# A nanobody against an actinomycete PqqD family protein

A lone arginine stands out on the surface considered here, a site otherwise rich in hydrophobic and acidic side chains. The target is a PqqD family protein from Actinomycetes, possibly a single domain of it, and the binder is a nanobody. Every structure and binding effect below is computed, not measured.

Target sequence: MRVRRAPVLDEVVRGEEAVVLVQGQILRVSALAHSVRELTADWTDLGDLAVALAARHGEPEGDPVELLRAVVADLEAAGLVETESPSQP

Starting nanobody: QVQLQESGGGLVQAGGSLRLSCAASGGTSRIIVMGWFRQAPGKEREFVAASNRWNGRTYYADSVRGRFTISRDNAKNTVYLEMNSLKPEDTAVYYCAAGTAFGTDVYDPDEYLFWGQGTQVTVSS

A model of the two together, with the target as the first chain:
Amino acid sequence: MRVRRAPVLDEVVRGEEAVVLVQGQILRVSALAHSVRELTADWTDLGDLAVALAARHGEPEGDPVELLRAVVADLEAAGLVETESPSQP
Amino acid sequence: QVQLQESGGGLVQAGGSLRLSCAASGGTSRIIVMGWFRQAPGKEREFVAASNRWNGRTYYADSVRGRFTISRDNAKNTVYLEMNSLKPEDTAVYYCAAGTAFGTDVYDPDEYLFWGQGTQVTVSS
């Protein structure tokens, strides 16, 4: 799976966090979610993204790829990132 | 759907101890922060403690620091609040709350997406 940040109408960055205007909504994103967008200007492998996030934010307890997949799914549903994965017919 | 279930509330005398539990189920990989808030009658809901699973940090309100301890069992998706040296002013309904990648301020209840139903803690003098 690869992840790329989606275009948004507006974004205001405050420290490590952001407020984003997307799909007619104002969303506050955590430092973690903001980092996901910063690190995915281009298509980025999920595993590589997990490593880069751990370097910035420390290693999570549990499976970092599983946690990141859930974060990415939430961000994708909100229109903040796009995902690309090989699909099986 | 994330669901939170609190337990452990009750009546205790001043100086006593209680341990609250909050078990999370359904989509728990989405949970980045788990915390406790409390609300006394006629007051706004106030922050008590929180635990962030990604950075490992714990957070406490000044009024409970040194008396309350938050801990986490990630295998059980459960957070605990150990409350010691309880005072009558700790009397409140205690709510478990969970946040995702949205929201940024662990102290602000509006940043938490999922809430339990609350458990009453009553501290008698």

Numbering is sequential along each chain, with no antibody scheme applied. Mutations always belong to the binder, and each candidate is compared with the template, the best design so far.

## CDR1 and the target helix

The first candidate carries p.Ser29Pro in CDR1, where serine only grazes the target's helical Leu67 and Ala70. Predicted affinity is higher, and this becomes the template. Proline rests against target Glu66 and Leu67, and its ring may also steady the loop.

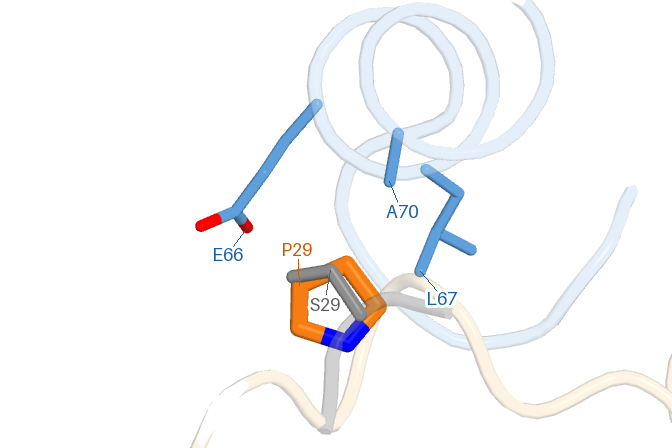
p.Ser29Pro beside target Glu66, Leu67 and Ala70, with the old side chain gray, the new one orange and target residues blue. In every panel, a dashed line is a polar contact in that particular model; some don't hold up in repeat predictions, and the text doesn't count them.

## CDR3 between strand and helices

The mutation p.Glu111Asp shortens an acid that forms a salt bridge with the target's arginine, Arg28. The candidate ranks about the same, so the template stays. Aspartate keeps the bridge, suggesting that charge matters more than reach.

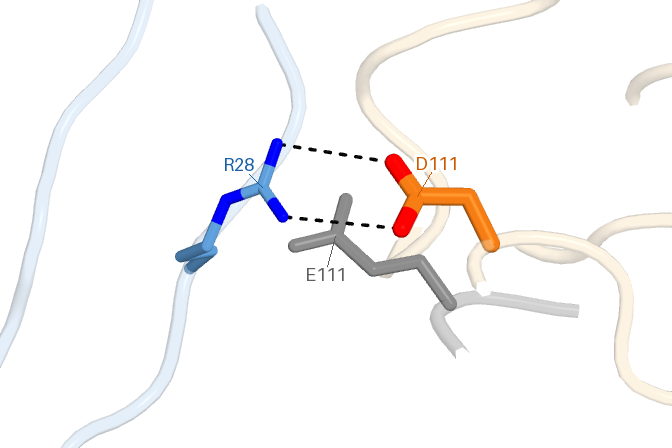
p.Glu111Asp beside target Arg28.

With p.Ala101Val, the change falls on a residue that hydrogen-bonds to target Ser30 through its backbone. This candidate is more likely to bind, by the model, and is carried forward. Valine preserves that bonding and adds packing against target Leu32, Ala33, Val71 and Leu75. It probably fills hydrophobic space that alanine leaves empty, although binder Ile32 loses its contact with Leu32.

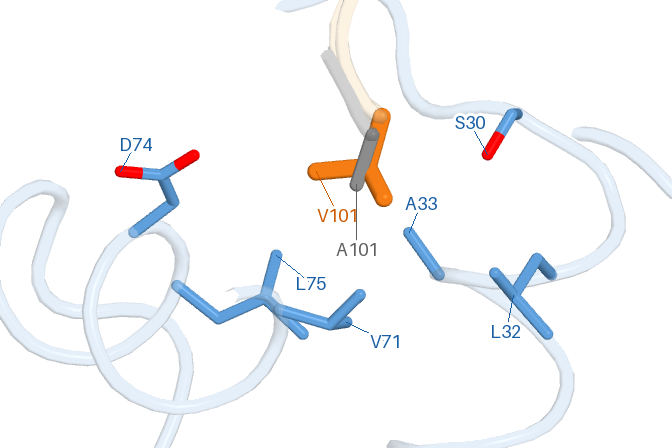
p.Ala101Val among target Ser30, Leu32, Ala33, Val71 and Leu75.

Next, p.Phe102Leu removes a ring lying against target Val29, Asp74, Leu75 and Ala78. Predicted affinity is essentially unchanged, and phenylalanine stays. Leucine retains only Ala78, while neighboring contacts shift. The contacts do not explain why the loss costs so little.

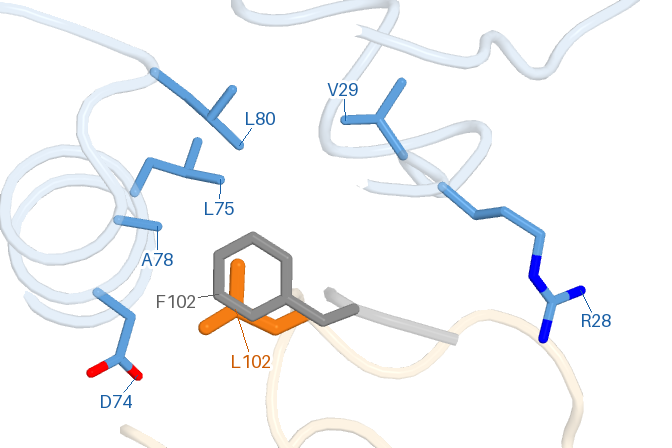
p.Phe102Leu near target Val29, Asp74, Leu75 and Ala78.

## CDR2 and the strand edge

One candidate pairs p.Arg53Lys with p.Thr104Ser. The CDR2 arginine leans on target Leu67 and shares a backbone hydrogen bond with Glu61, while the threonine contacts target Glu17 and Arg28. The pair ranks worse and is dropped. Lysine only brushes the target, and serine hydrogen-bonds to Glu17 but leaves Arg28. Either mutation could be responsible.

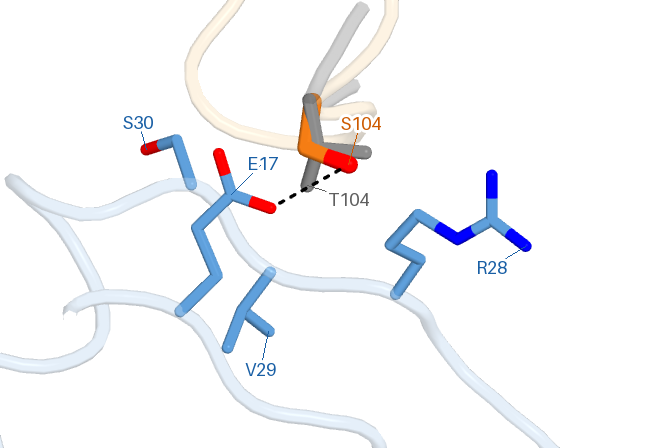
p.Thr104Ser near target Glu17 and Arg28.

Alone, p.Thr104Val swaps a hydroxyl for a methyl beside target Glu17 and Arg28. The ranking holds level, leaving the template as it is. Valine keeps both contacts and adds target Val29, so the hydroxyl appears dispensable.

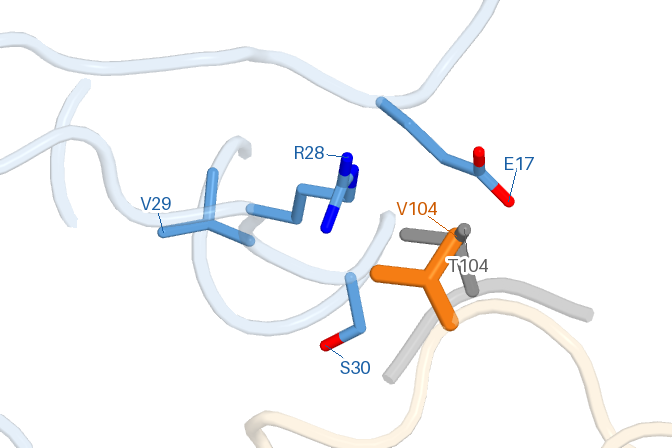
p.Thr104Val beside target Glu17, Arg28 and Val29.

## The hydrophobic pocket under CDR2

Binder Trp54 lies among target Leu32, Leu53, Pro60, Leu67 and Leu68, and p.Trp54Phe gives it a smaller ring. Predicted affinity is far lower. Phenylalanine keeps the other contacts but misses Leu68, which suggests that the pocket suits the full breadth of an indole.

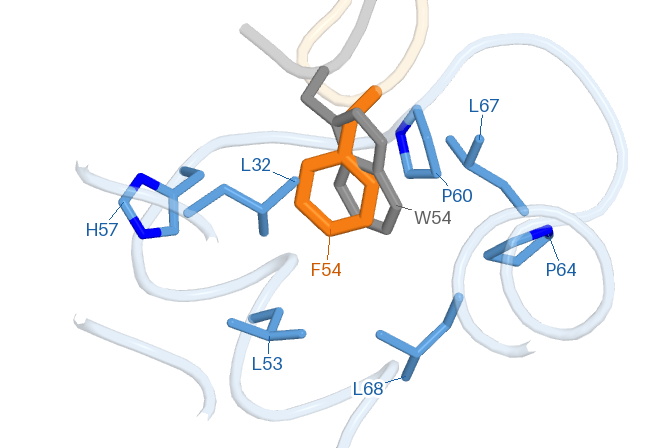
p.Trp54Phe among target Leu32, Leu53, Pro60, Leu67 and Leu68.

In the same pocket, p.Trp54Leu replaces tryptophan with an aliphatic side chain. The candidate is far less likely to bind, by the model, and tryptophan remains. No reliable pose emerges, so new contacts cannot be read, but hydrophobicity alone seems insufficient.

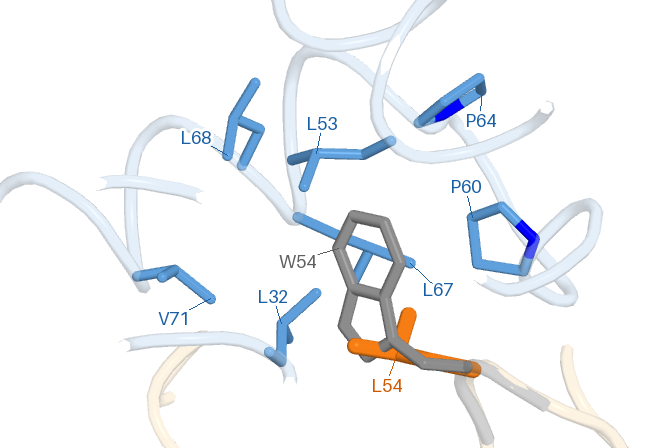
p.Trp54Leu, laid onto the earlier design's pose, near target Leu32, Leu53, Pro60 and Leu67.

## The CDR3 tip

The mutation p.Gly103Leu adds a side chain where glycine skims target Arg28 and Ser30. It ranks better and joins the template. Leucine itself scarcely meets Ser30. Binder Thr104 gains Ser30 but loses Glu17, Phe102 loses Val29, and Val101 loses its bond to the Ser30 backbone. These contacts do not explain the gain, which may come from a changed loop shape.

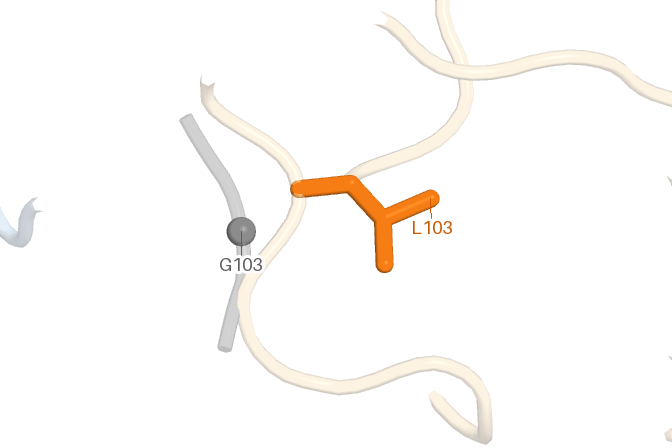
p.Gly103Leu, with no target residue close enough to be drawn.

Binder Thr104 now rests on target Arg28 and Ser30, and p.Thr104Asn puts an amide there. Predicted affinity is lower, so threonine stays. Asparagine hydrogen-bonds to the backbone of both residues, but binder Arg72 loses its salt bridge with target Glu61. The new bonds may not repay that loss and the cost of shedding water.

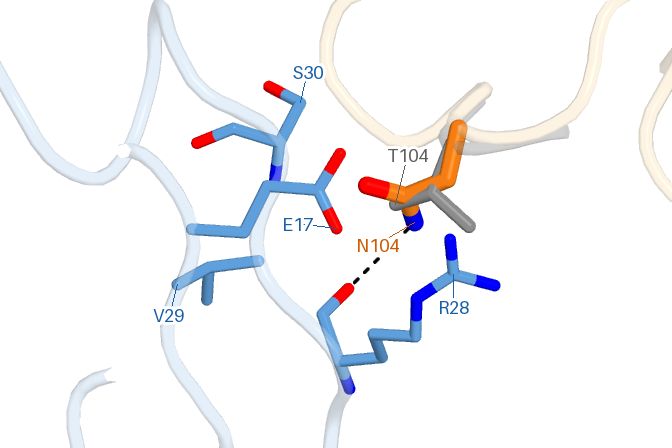
p.Thr104Asn beside target Arg28 and Ser30.

## The pocket and its neighbors

With p.Trp54Asn, a small polar residue replaces the ring that spans the leucine-lined pocket. The candidate ranks worse and is set aside. Asparagine contacts only target Leu32, and binder Ile32 takes over from Pro29 against Leu67. An underfilled pocket is the likely cause, though size does not explain why the drop is milder than those for phenylalanine and leucine on an earlier template.

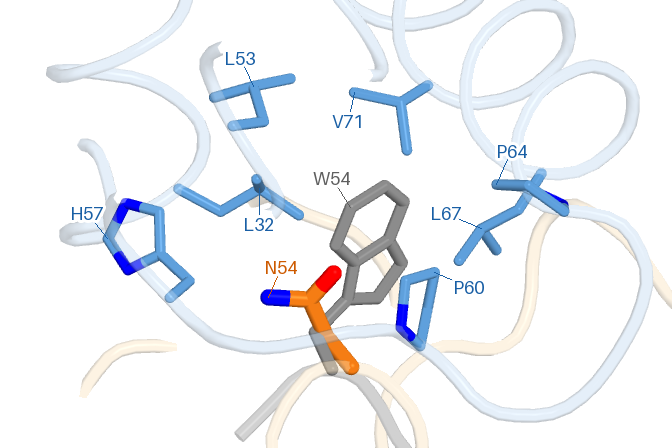
p.Trp54Asn near target Leu32, Leu53, Pro60 and Leu67.

Another candidate combines p.Ile32Val with p.Thr104Val. The CDR1 isoleucine makes only glancing contact with target Leu32 and Val71, and the threonine sits against Arg28 and Ser30. Predicted affinity is higher, and both mutations enter the template. Val32 settles on target Leu32, Val104 keeps threonine's partners, and binder Trp54 gains Val71. Closer hydrophobic packing is a plausible reason. The earlier neutral result for p.Thr104Val hints at position 32, but that template differed, so the credit stays with the pair.

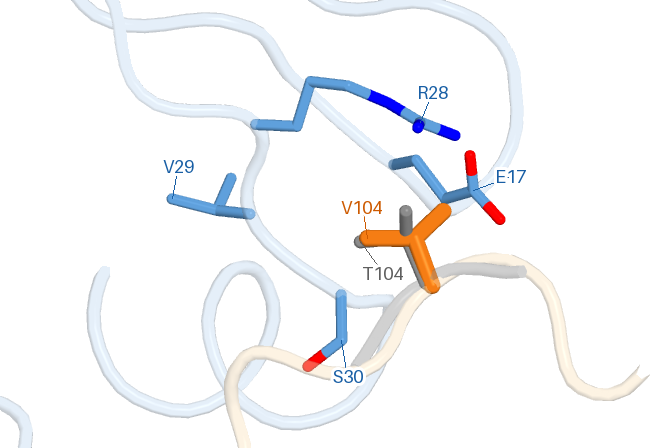
p.Thr104Val beside target Arg28 and Ser30.

## The loops facing Ser30 and Glu61 of the target

In CDR3, p.Val101Pro comes with p.Val104Ser. Val101 bonds to target Ser30 and nestles among Leu32, Ala33, Val71 and Leu75, while Val104 touches Arg28 and Ser30. By the model, this candidate is much less likely to bind, and it is discarded. Its pose is too uncertain to interpret. Proline lacks a backbone NH and could disrupt the hydrogen bonding, but serine's share is unknown.

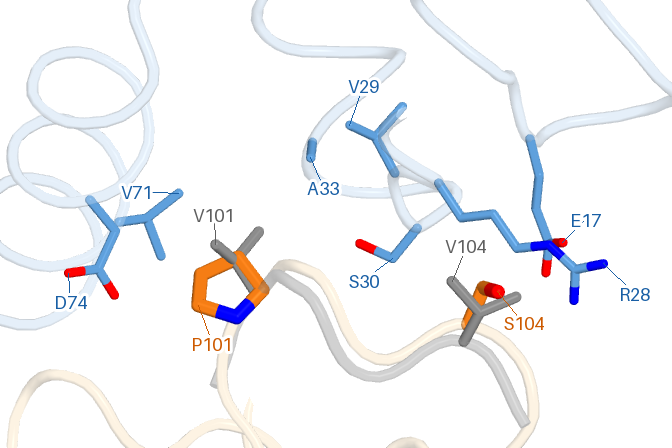
p.Val101Pro and p.Val104Ser near target Arg28, Ser30, Ala33 and Val71.

In CDR2, p.Arg53Tyr accompanies p.Gly56Leu. The arginine hydrogen-bonds to the backbone of target Glu61 and lies on Leu67, whereas the glycine hardly reaches Glu61. The pair ranks far worse and is not kept. Tyrosine merely grazes target Pro60 and Glu61, and leucine Glu59 and Glu61. Lost arginine contacts or a turn strained without glycine could each contribute.

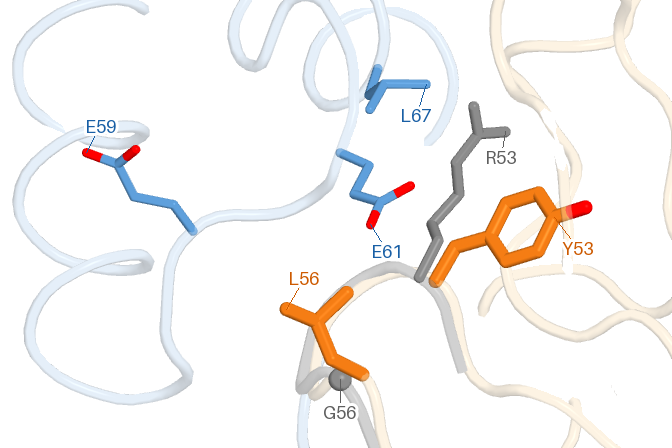
p.Arg53Tyr and p.Gly56Leu near target Glu59, Glu61 and Leu67.

## Salt bridge, pocket and helix

On the present template, p.Glu111Asp again shortens the partner of target Arg28. Predicted affinity is much the same, and glutamate stays. The salt bridge persists, so either acid appears to serve.

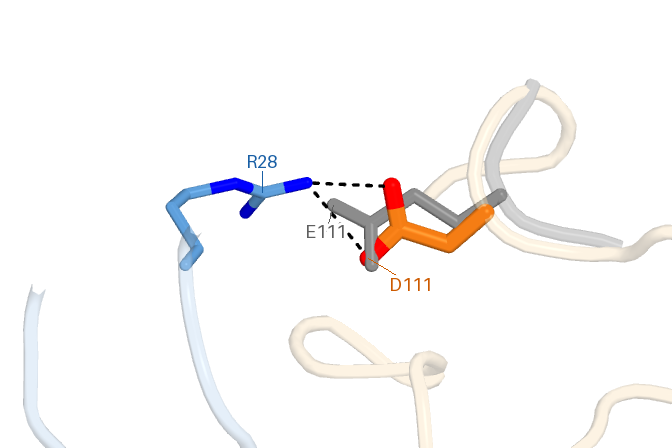
p.Glu111Asp next to target Arg28.

The mutation p.Trp54Phe also returns, with tryptophan now touching target Leu32, Pro60, Leu67, Leu68 and Val71. This candidate ranks worse, leaving the template unchanged. Phenylalanine again misses Leu68, and binder Phe102 loses target Leu80. The smaller ring probably fills the pocket less completely.

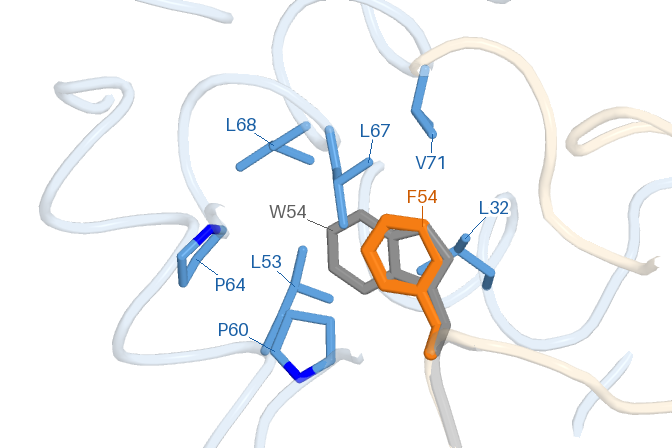
p.Trp54Phe among target Leu32, Pro60, Leu67, Leu68 and Val71.

In CDR1, p.Pro29Ile replaces the ring resting on target Glu66 and Leu67. Predicted affinity is far lower, so proline remains. Isoleucine keeps those contacts and adds Ala70, but binder Val32 loses target Leu32. Since both serine and isoleucine fare worse, proline's backbone constraint may matter more than contact area.

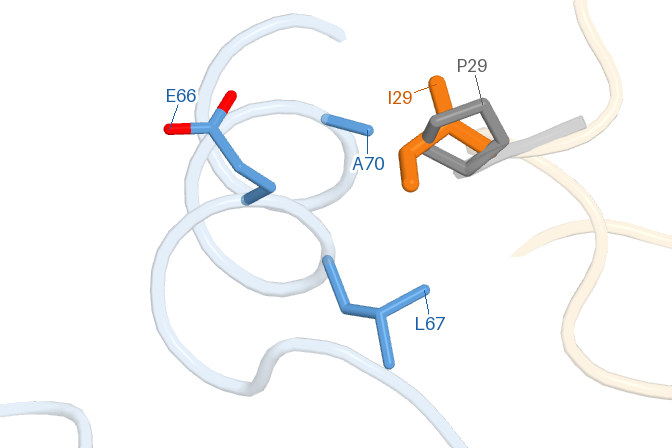
p.Pro29Ile beside target Glu66, Leu67 and Ala70.

## What the target favors

The best design carries p.Ser29Pro, p.Ile32Val, p.Ala101Val, p.Gly103Leu and p.Thr104Val. It ranks far better than the starting nanobody, and its interface is predicted with confidence.

Final nanobody: QVQLQESGGGLVQAGGSLRLSCAASGGTPRIVVMGWFRQAPGKEREFVAASNRWNGRTYYADSVRGRFTISRDNAKNTVYLEMNSLKPEDTAVYYCAAGTVFLVDVYDPDEYLFWGQGTQVTVSS

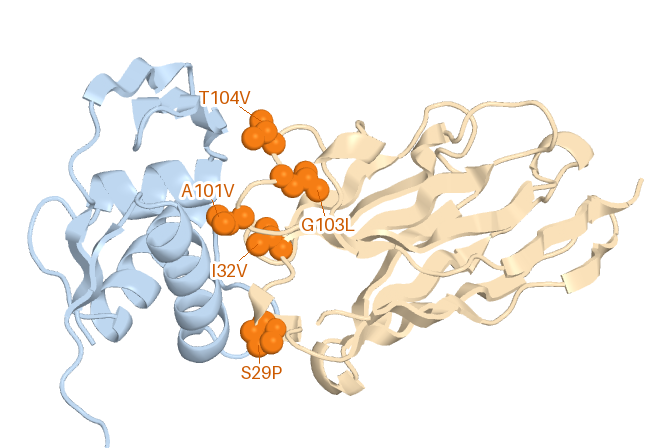
The final complex, with the target pale blue, the binder pale orange and side chains that differ from the start as orange spheres.

The predictions favor a well-filled hydrophobic center: tryptophan at binder position 54 among target Leu32, Pro60, Leu67, Leu68 and Val71, and valine at 101, packed against the helices with its backbone bonded to target Ser30. They also favor proline at 29 and leucine at 103, both perhaps for loop shape, and valines at 32 and 104 as a pair. Position 102 accepts phenylalanine or leucine.

Around this center, the models place complementary charges. Either acid at binder position 111 meets target Arg28, while binder Arg30 and framework Arg72, neither of them mutated, pair with target Asp74 and Glu61.

The predictions argue against smaller residues at binder position 54, isoleucine at 29 and asparagine at 104. Replacing Arg53, putting proline at 101, leucine at 56 or serine at 104 also warrants caution, although these changes appear only in paired mutations.